Nanobody variants against yeast YMR310C

The target is the putative methyltransferase YMR310C from Saccharomyces cerevisiae.

Target sequence: MSSTRKFKKVEKPLSQTRHYSLCIPTTLVSDCRNLSQITHKVYQVAKFASLFNVSEVVILEDNSQVDATKKKISTAKLILALLQYFVTPPYLRNTVFNEKFRPYLTAASKLPRLSTLPFTRYQKQDHGRYREGLTIKMQKPTLARKKIGKVFKQTKYINIGKSKALALQSQLVPINARVTIDTITRKIVSPQEAYGDFTGLDSQYGYYTRIASSFTDLFMKGPLKEGYTQSVYVPLTTRDTSIPELSSLPTAETNPHILLVFSTWDTLARAFKLDQDQFVDCQGPQEFFDAQLPCPVSNSDVADAIPMTLTTLSTVF

Starting nanobody, numbered sequentially along the chain: DVQLVESGGGLVQPGGSLRLSCAASGFTFSNYAVGWFRQAPGKEREFIGAISGSGKSIYYADSVKGRFTISRDNSKNTLYLQMNSLRPEDTAVYYCAAQRFKSLKPSGYDYWGQGTLVTVSS

All structures and outcomes here are computed rather than measured, with each effect judged by comparing predicted interfaces.

1. K105R, in the binder's CDR3, scores as poorly as the starting design. Arginine keeps the positive charge of Lys105 and offers more hydrogen-bond donors, but neither nanobody can be placed reliably on the target, so there are no contacts to compare. The swap is dropped.

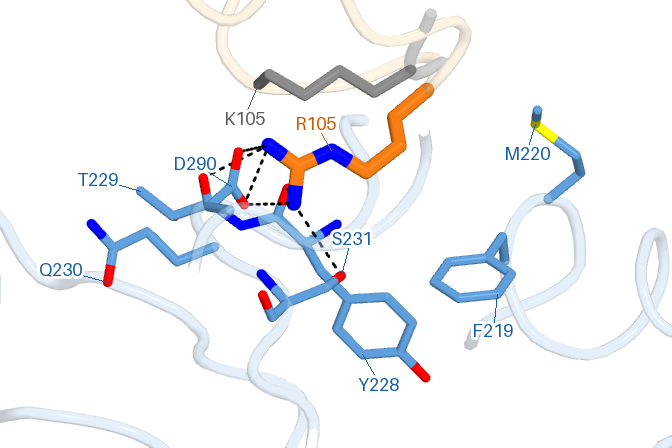
K105R near target Phe219, Gln230 and Asp290, with the old binder overlaid on the new pose, the old side chain in gray, the new one in orange and target residues in blue. Each close-up shows one of several predicted models, with close polar atoms joined by dashes; the text goes by what most predictions agree on, which may be fewer bonds.

2. S57H + S107L leaves predicted binding just as poor. Two small serines, in CDR2 and CDR3, give way to an imidazole ring and a branched hydrocarbon, and the binder's position remains uncertain. The starting sequence is still the best design so far.

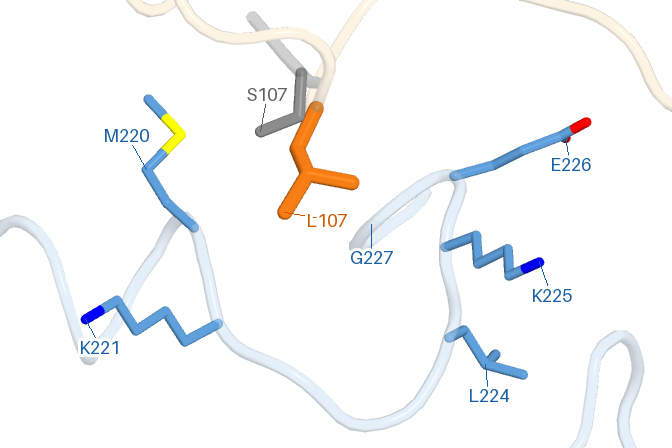
S107L near target Met220, Leu224, Glu226 and Gly227, with the old binder overlaid on the new pose.

3. F27R + K105Y scores level with the start. The swaps add a positive charge to CDR1 and trade one in CDR3 for an aromatic ring. No dependable binding mode emerges, and neither swap is kept.

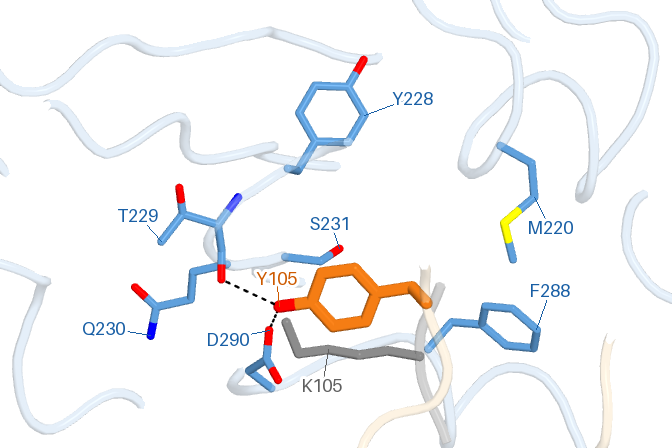
K105Y with target Met220, Tyr228, Gln230, Phe288 and Asp290.

4. F27R + K102G brings a large predicted gain. The nanobody now takes up a defined position, yet neither Arg27 in CDR1 nor Gly102 in CDR3 touches the target consistently, so their contacts do not explain the result. F27R did not help in variant 3, which points toward K102G without isolating it. Glycine allows backbone angles that lysine disfavors, and losing a long charged side chain may also let CDR3 settle against the target. Both swaps are carried forward.

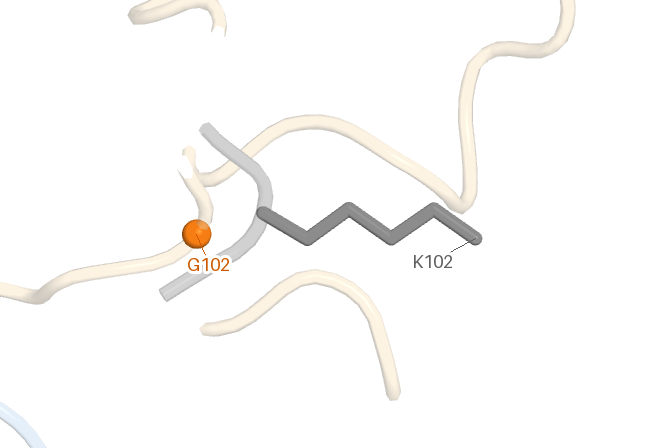
K102G, with no target residue near enough to be shown.

5. With D62V + L104I, predicted binding is weaker than for variant 4. Framework Asp62 hydrogen-bonds to target Gln278, whereas valine can only rest against it. In CDR3, Ile104 does what Leu104 did, making a main-chain hydrogen bond with target Glu287 and lying against Glu287 and Phe288. Elsewhere, binder Ser57 loses its hydrogen bonds to target Glu287 and the Asp281 backbone, and binder Glu44 stops packing against target Lys225 while picking up Ser2 and Thr4. The lost polar contacts may account for the decline, but neither swap can be singled out. The pair is dropped.

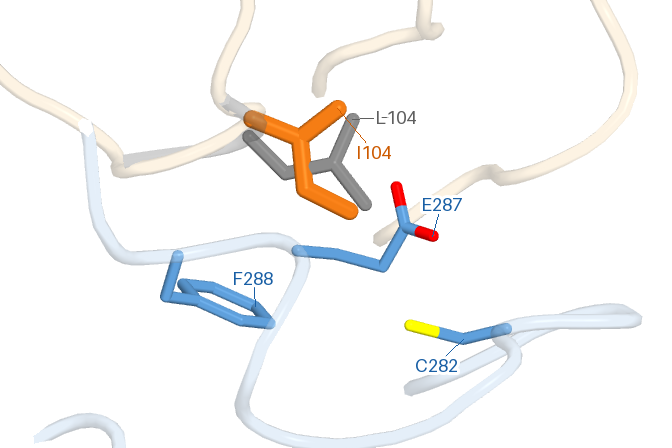
L104I beside target Cys282, Glu287 and Phe288.

6. R27F + D110Q scores about the same as the best design so far. Neither binder position has a lasting contact with the target before or after. Restoring Phe27 at no evident cost adds to the case that Gly102 is the useful half of variant 4, which remains the base.

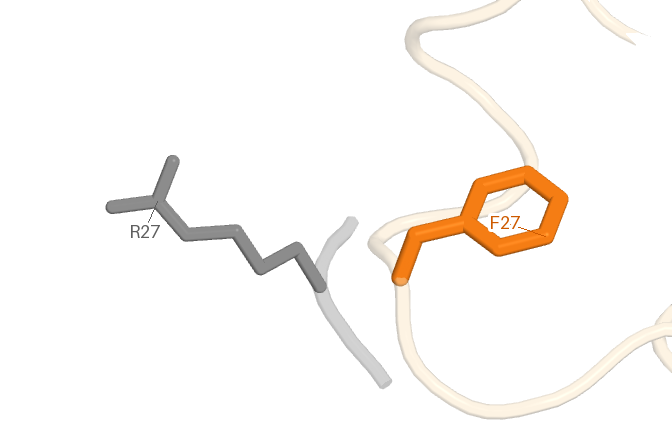
R27F, with no target residue within drawing range.

7. F101R + L104I is expected to reduce affinity sharply. Before the swaps, binder Phe101 lies against target Asp290 and binder Leu104 against Glu287 and Phe288. Afterward the nanobody has no reliable placement. Changing two nearby CDR3 residues may disturb the loop's shape, though there are no new contacts to check this against. Neither swap is kept.

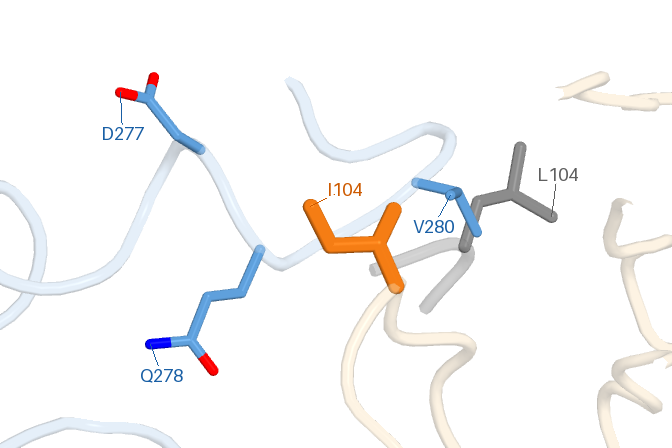
L104I near target Asp277, Gln278 and Val280, with the old binder superimposed on the new pose.

8. D62V + R100K + F101R + S107M scores below variant 4. Binder Ser107 sits against target Gly227 and Tyr228 and hydrogen-bonds to the Tyr228 backbone. Methionine, longer and without a hydroxyl, loses that bond and lies against Glu226 and Gly227. Binder Arg101 stays on target Asp290 and adds a hydrogen bond to its backbone, Val62 again trades a hydrogen bond to target Gln278 for packing, and position 100 makes no persistent contact.

Elsewhere, binder Lys65 exchanges its salt bridge with target Asp277 for a bond to that residue's backbone, and binder Ser57 loses its bond to target Asp281. The missing hydroxyl at 107 is one plausible cause among several. All four swaps are discarded.

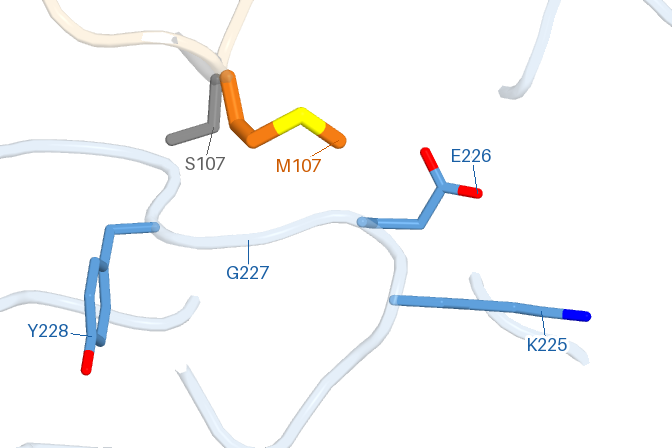
S107M alongside target Lys225, Glu226, Gly227 and Tyr228.

9. D62V + S107T is predicted to boost binding over variant 4. Binder Thr107 retains serine's hydrogen bond to the target Tyr228 backbone and its fit against Gly227 and Tyr228. Val62 packs against target Gln278 in place of the hydrogen bond, and binder Lys65 loses its salt bridge with target Asp277, so the contacts show no obvious source of improvement. Since D62V also appears in two lower-scoring variants, threonine is the likelier contributor, although it is not tested alone. Its branched side chain may steady the loop while keeping the hydroxyl. This becomes the best design so far.

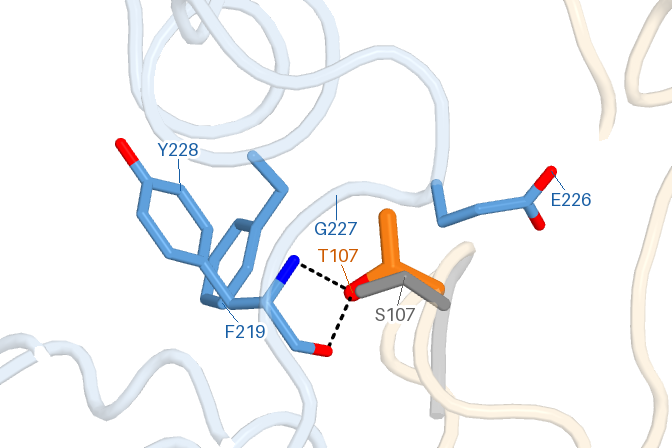
S107T alongside target Phe219, Glu226, Gly227 and Tyr228.

10. R27F + A50S + Y59F + V64E + L104I gives a slight predicted gain over variant 9. In CDR2, Phe59 keeps tyrosine's contacts with target Thr216, Gln278, Phe279 and Phe288 and adds Met220. A ring without a hydroxyl plausibly suits this largely nonpolar patch. Binder Ile104 preserves the main-chain bond with target Glu287 and packs against that residue as well as Phe288. Binder Pro106 also reaches Phe288, while binder Phe47 loses touch with target Met220. Positions 27, 50 and 64 have no consistent target partner. The small benefit cannot be assigned to one swap, and all five are carried forward.

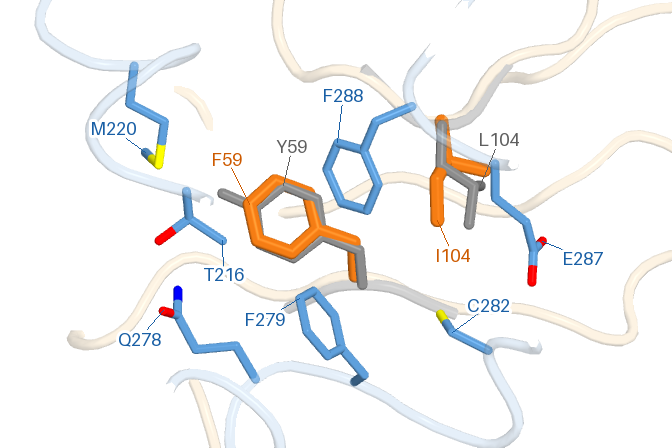
Y59F and L104I among target Thr216, Met220, Gln278, Phe279, Glu287 and Phe288.

11. S103R + K105Y produces a large predicted loss against variant 10. Binder Ser103 hydrogen-bonds to target Asp290 and touches Phe288. Binder Lys105 forms a salt bridge with the same aspartate while lying along target Phe219, Gln230 and Phe288. After the swaps, Arg103 takes over the salt bridge and bonds to the target Thr229 backbone, but leaves Phe288. Tyr105 keeps both phenylalanines and bonds to the target Tyr228 backbone, but gives up Gln230 and Asp290.

Farther away, binder Ser57 and Tyr60 each lose a hydrogen bond, to target Asp281 and Gln278 respectively. The bulkier pair may shift the whole nanobody, at a cost the new bonds do not repay. Both swaps are dropped.

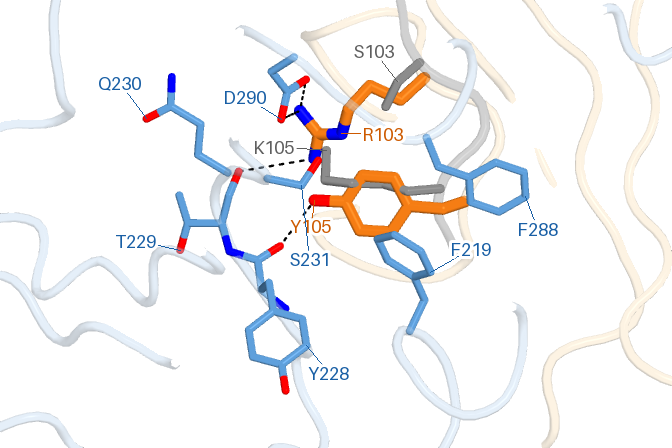
S103R and K105Y with target Phe219, Tyr228, Thr229, Gln230, Phe288 and Asp290.

12. K56G + R100K + F101R leaves predicted affinity essentially unchanged. CDR2 position 56 only grazes target Val280 and Asp281 as either lysine or glycine, and position 100 still has no regular contact. Binder Arg101 lies against target Gln230 and Asp290 as phenylalanine did, without forming a salt bridge. A few packing contacts shift elsewhere, including the loss of that between binder Lys105 and target Phe219. Arg101 and Ile104 coexist here, so their poor showing in variant 7 seems to depend on the surrounding sequence. Variant 10 remains the best design so far.

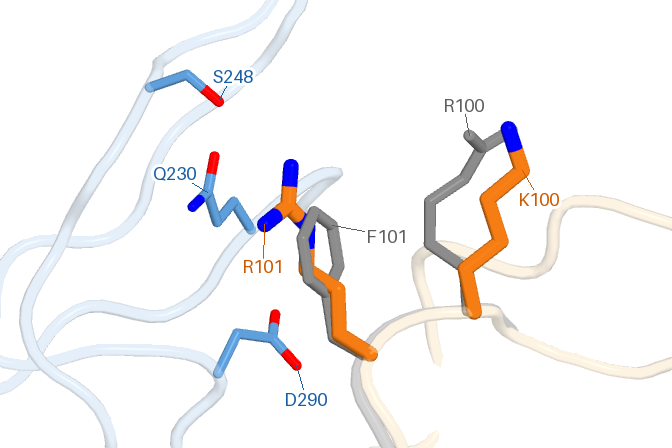
R100K and F101R near target Gln230, Ser248 and Asp290.

13. P106V is predicted to diminish binding greatly. Binder Pro106 nestles against target Phe219, Met220 and Phe288, and with valine the nanobody can no longer be placed with confidence. As a lone swap, this ties the effect to position 106. Valine is also small and nonpolar, so the likely requirement is proline's ring, which both fits the patch and restrains the CDR3 backbone. Proline stays.

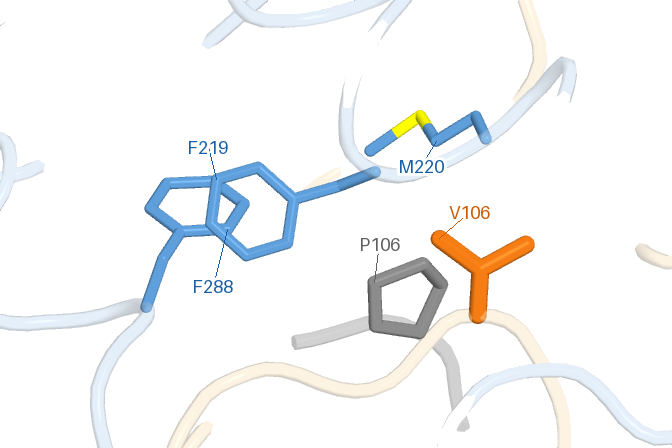
P106V beside target Phe219, Met220 and Phe288.

14. R100S + F101R scores on a par with variant 10. Shortening residue 100 removes no steady interaction with the target. Binder Arg101 gains a hydrogen bond to the target Asp290 backbone but loses phenylalanine's contact with Gln230, and binder Lys105 slips off target Phe219. These small changes may cancel out, and the swaps are not adopted.

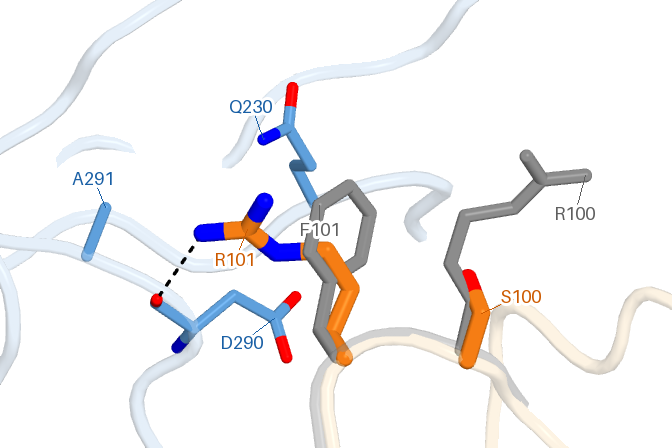
R100S and F101R near target Gln230, Asp290 and Ala291.

Variant 10 is the best design overall, with a confidently modelled interface and far stronger predicted binding than the start. It carries A50S + Y59F + D62V + V64E + K102G + L104I + S107T, position 27 having returned to phenylalanine.

Final sequence: DVQLVESGGGLVQPGGSLRLSCAASGFTFSNYAVGWFRQAPGKEREFIGSISGSGKSIFYAVSEKGRFTISRDNSKNTLYLQMNSLRPEDTAVYYCAAQRFGSIKPTGYDYWGQGTLVTVSS

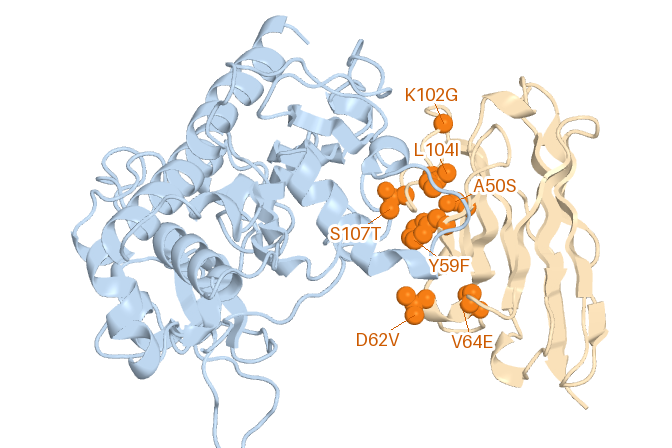
The whole final complex, with the target in pale blue, the binder in pale orange and side chains that differ from the start as orange spheres.

Against this target, the predictions favor a CDR3 that covers the nonpolar patch of target Phe219, Met220 and Phe288 and makes polar bonds around it. Binder Pro106 sits on that patch and has the most direct support. Small, polar Ser103 and flexible, positive Lys105 both engage target Asp290, while leucine or isoleucine at 104 meets Phe288 and pairs its backbone with target Glu287. A short hydroxyl side chain at 107, apparently best as threonine, joins binder Gly108 in bonding to the target Tyr228 backbone. Glycine at 102 probably helps the loop adopt this arrangement.

CDR2 and the neighboring framework supply the other main part of the modelled interface. An aromatic ring at binder position 59 reaches the same nonpolar patch, the backbones of binder Ile58 and Tyr60 pair with target Val280 and Gln278, and binder Ser57 hydrogen-bonds to target Asp281 and Glu287. Binder Glu44 and Arg45 add salt bridges to target Lys225 and Glu226, though neither is varied here.

The predictions disfavor replacing Pro106, enlarging 103 and 105 together and, less certainly, putting a long nonpolar side chain at 107. Several lower-scoring variants also lose the bond from binder Ser57 to target Asp281, so it is worth checking even after distant swaps. Binder positions 27, 56, 100 and 110 appear tolerant, and arginine at 101 shows no predicted advantage over phenylalanine despite the target's nearby aspartate.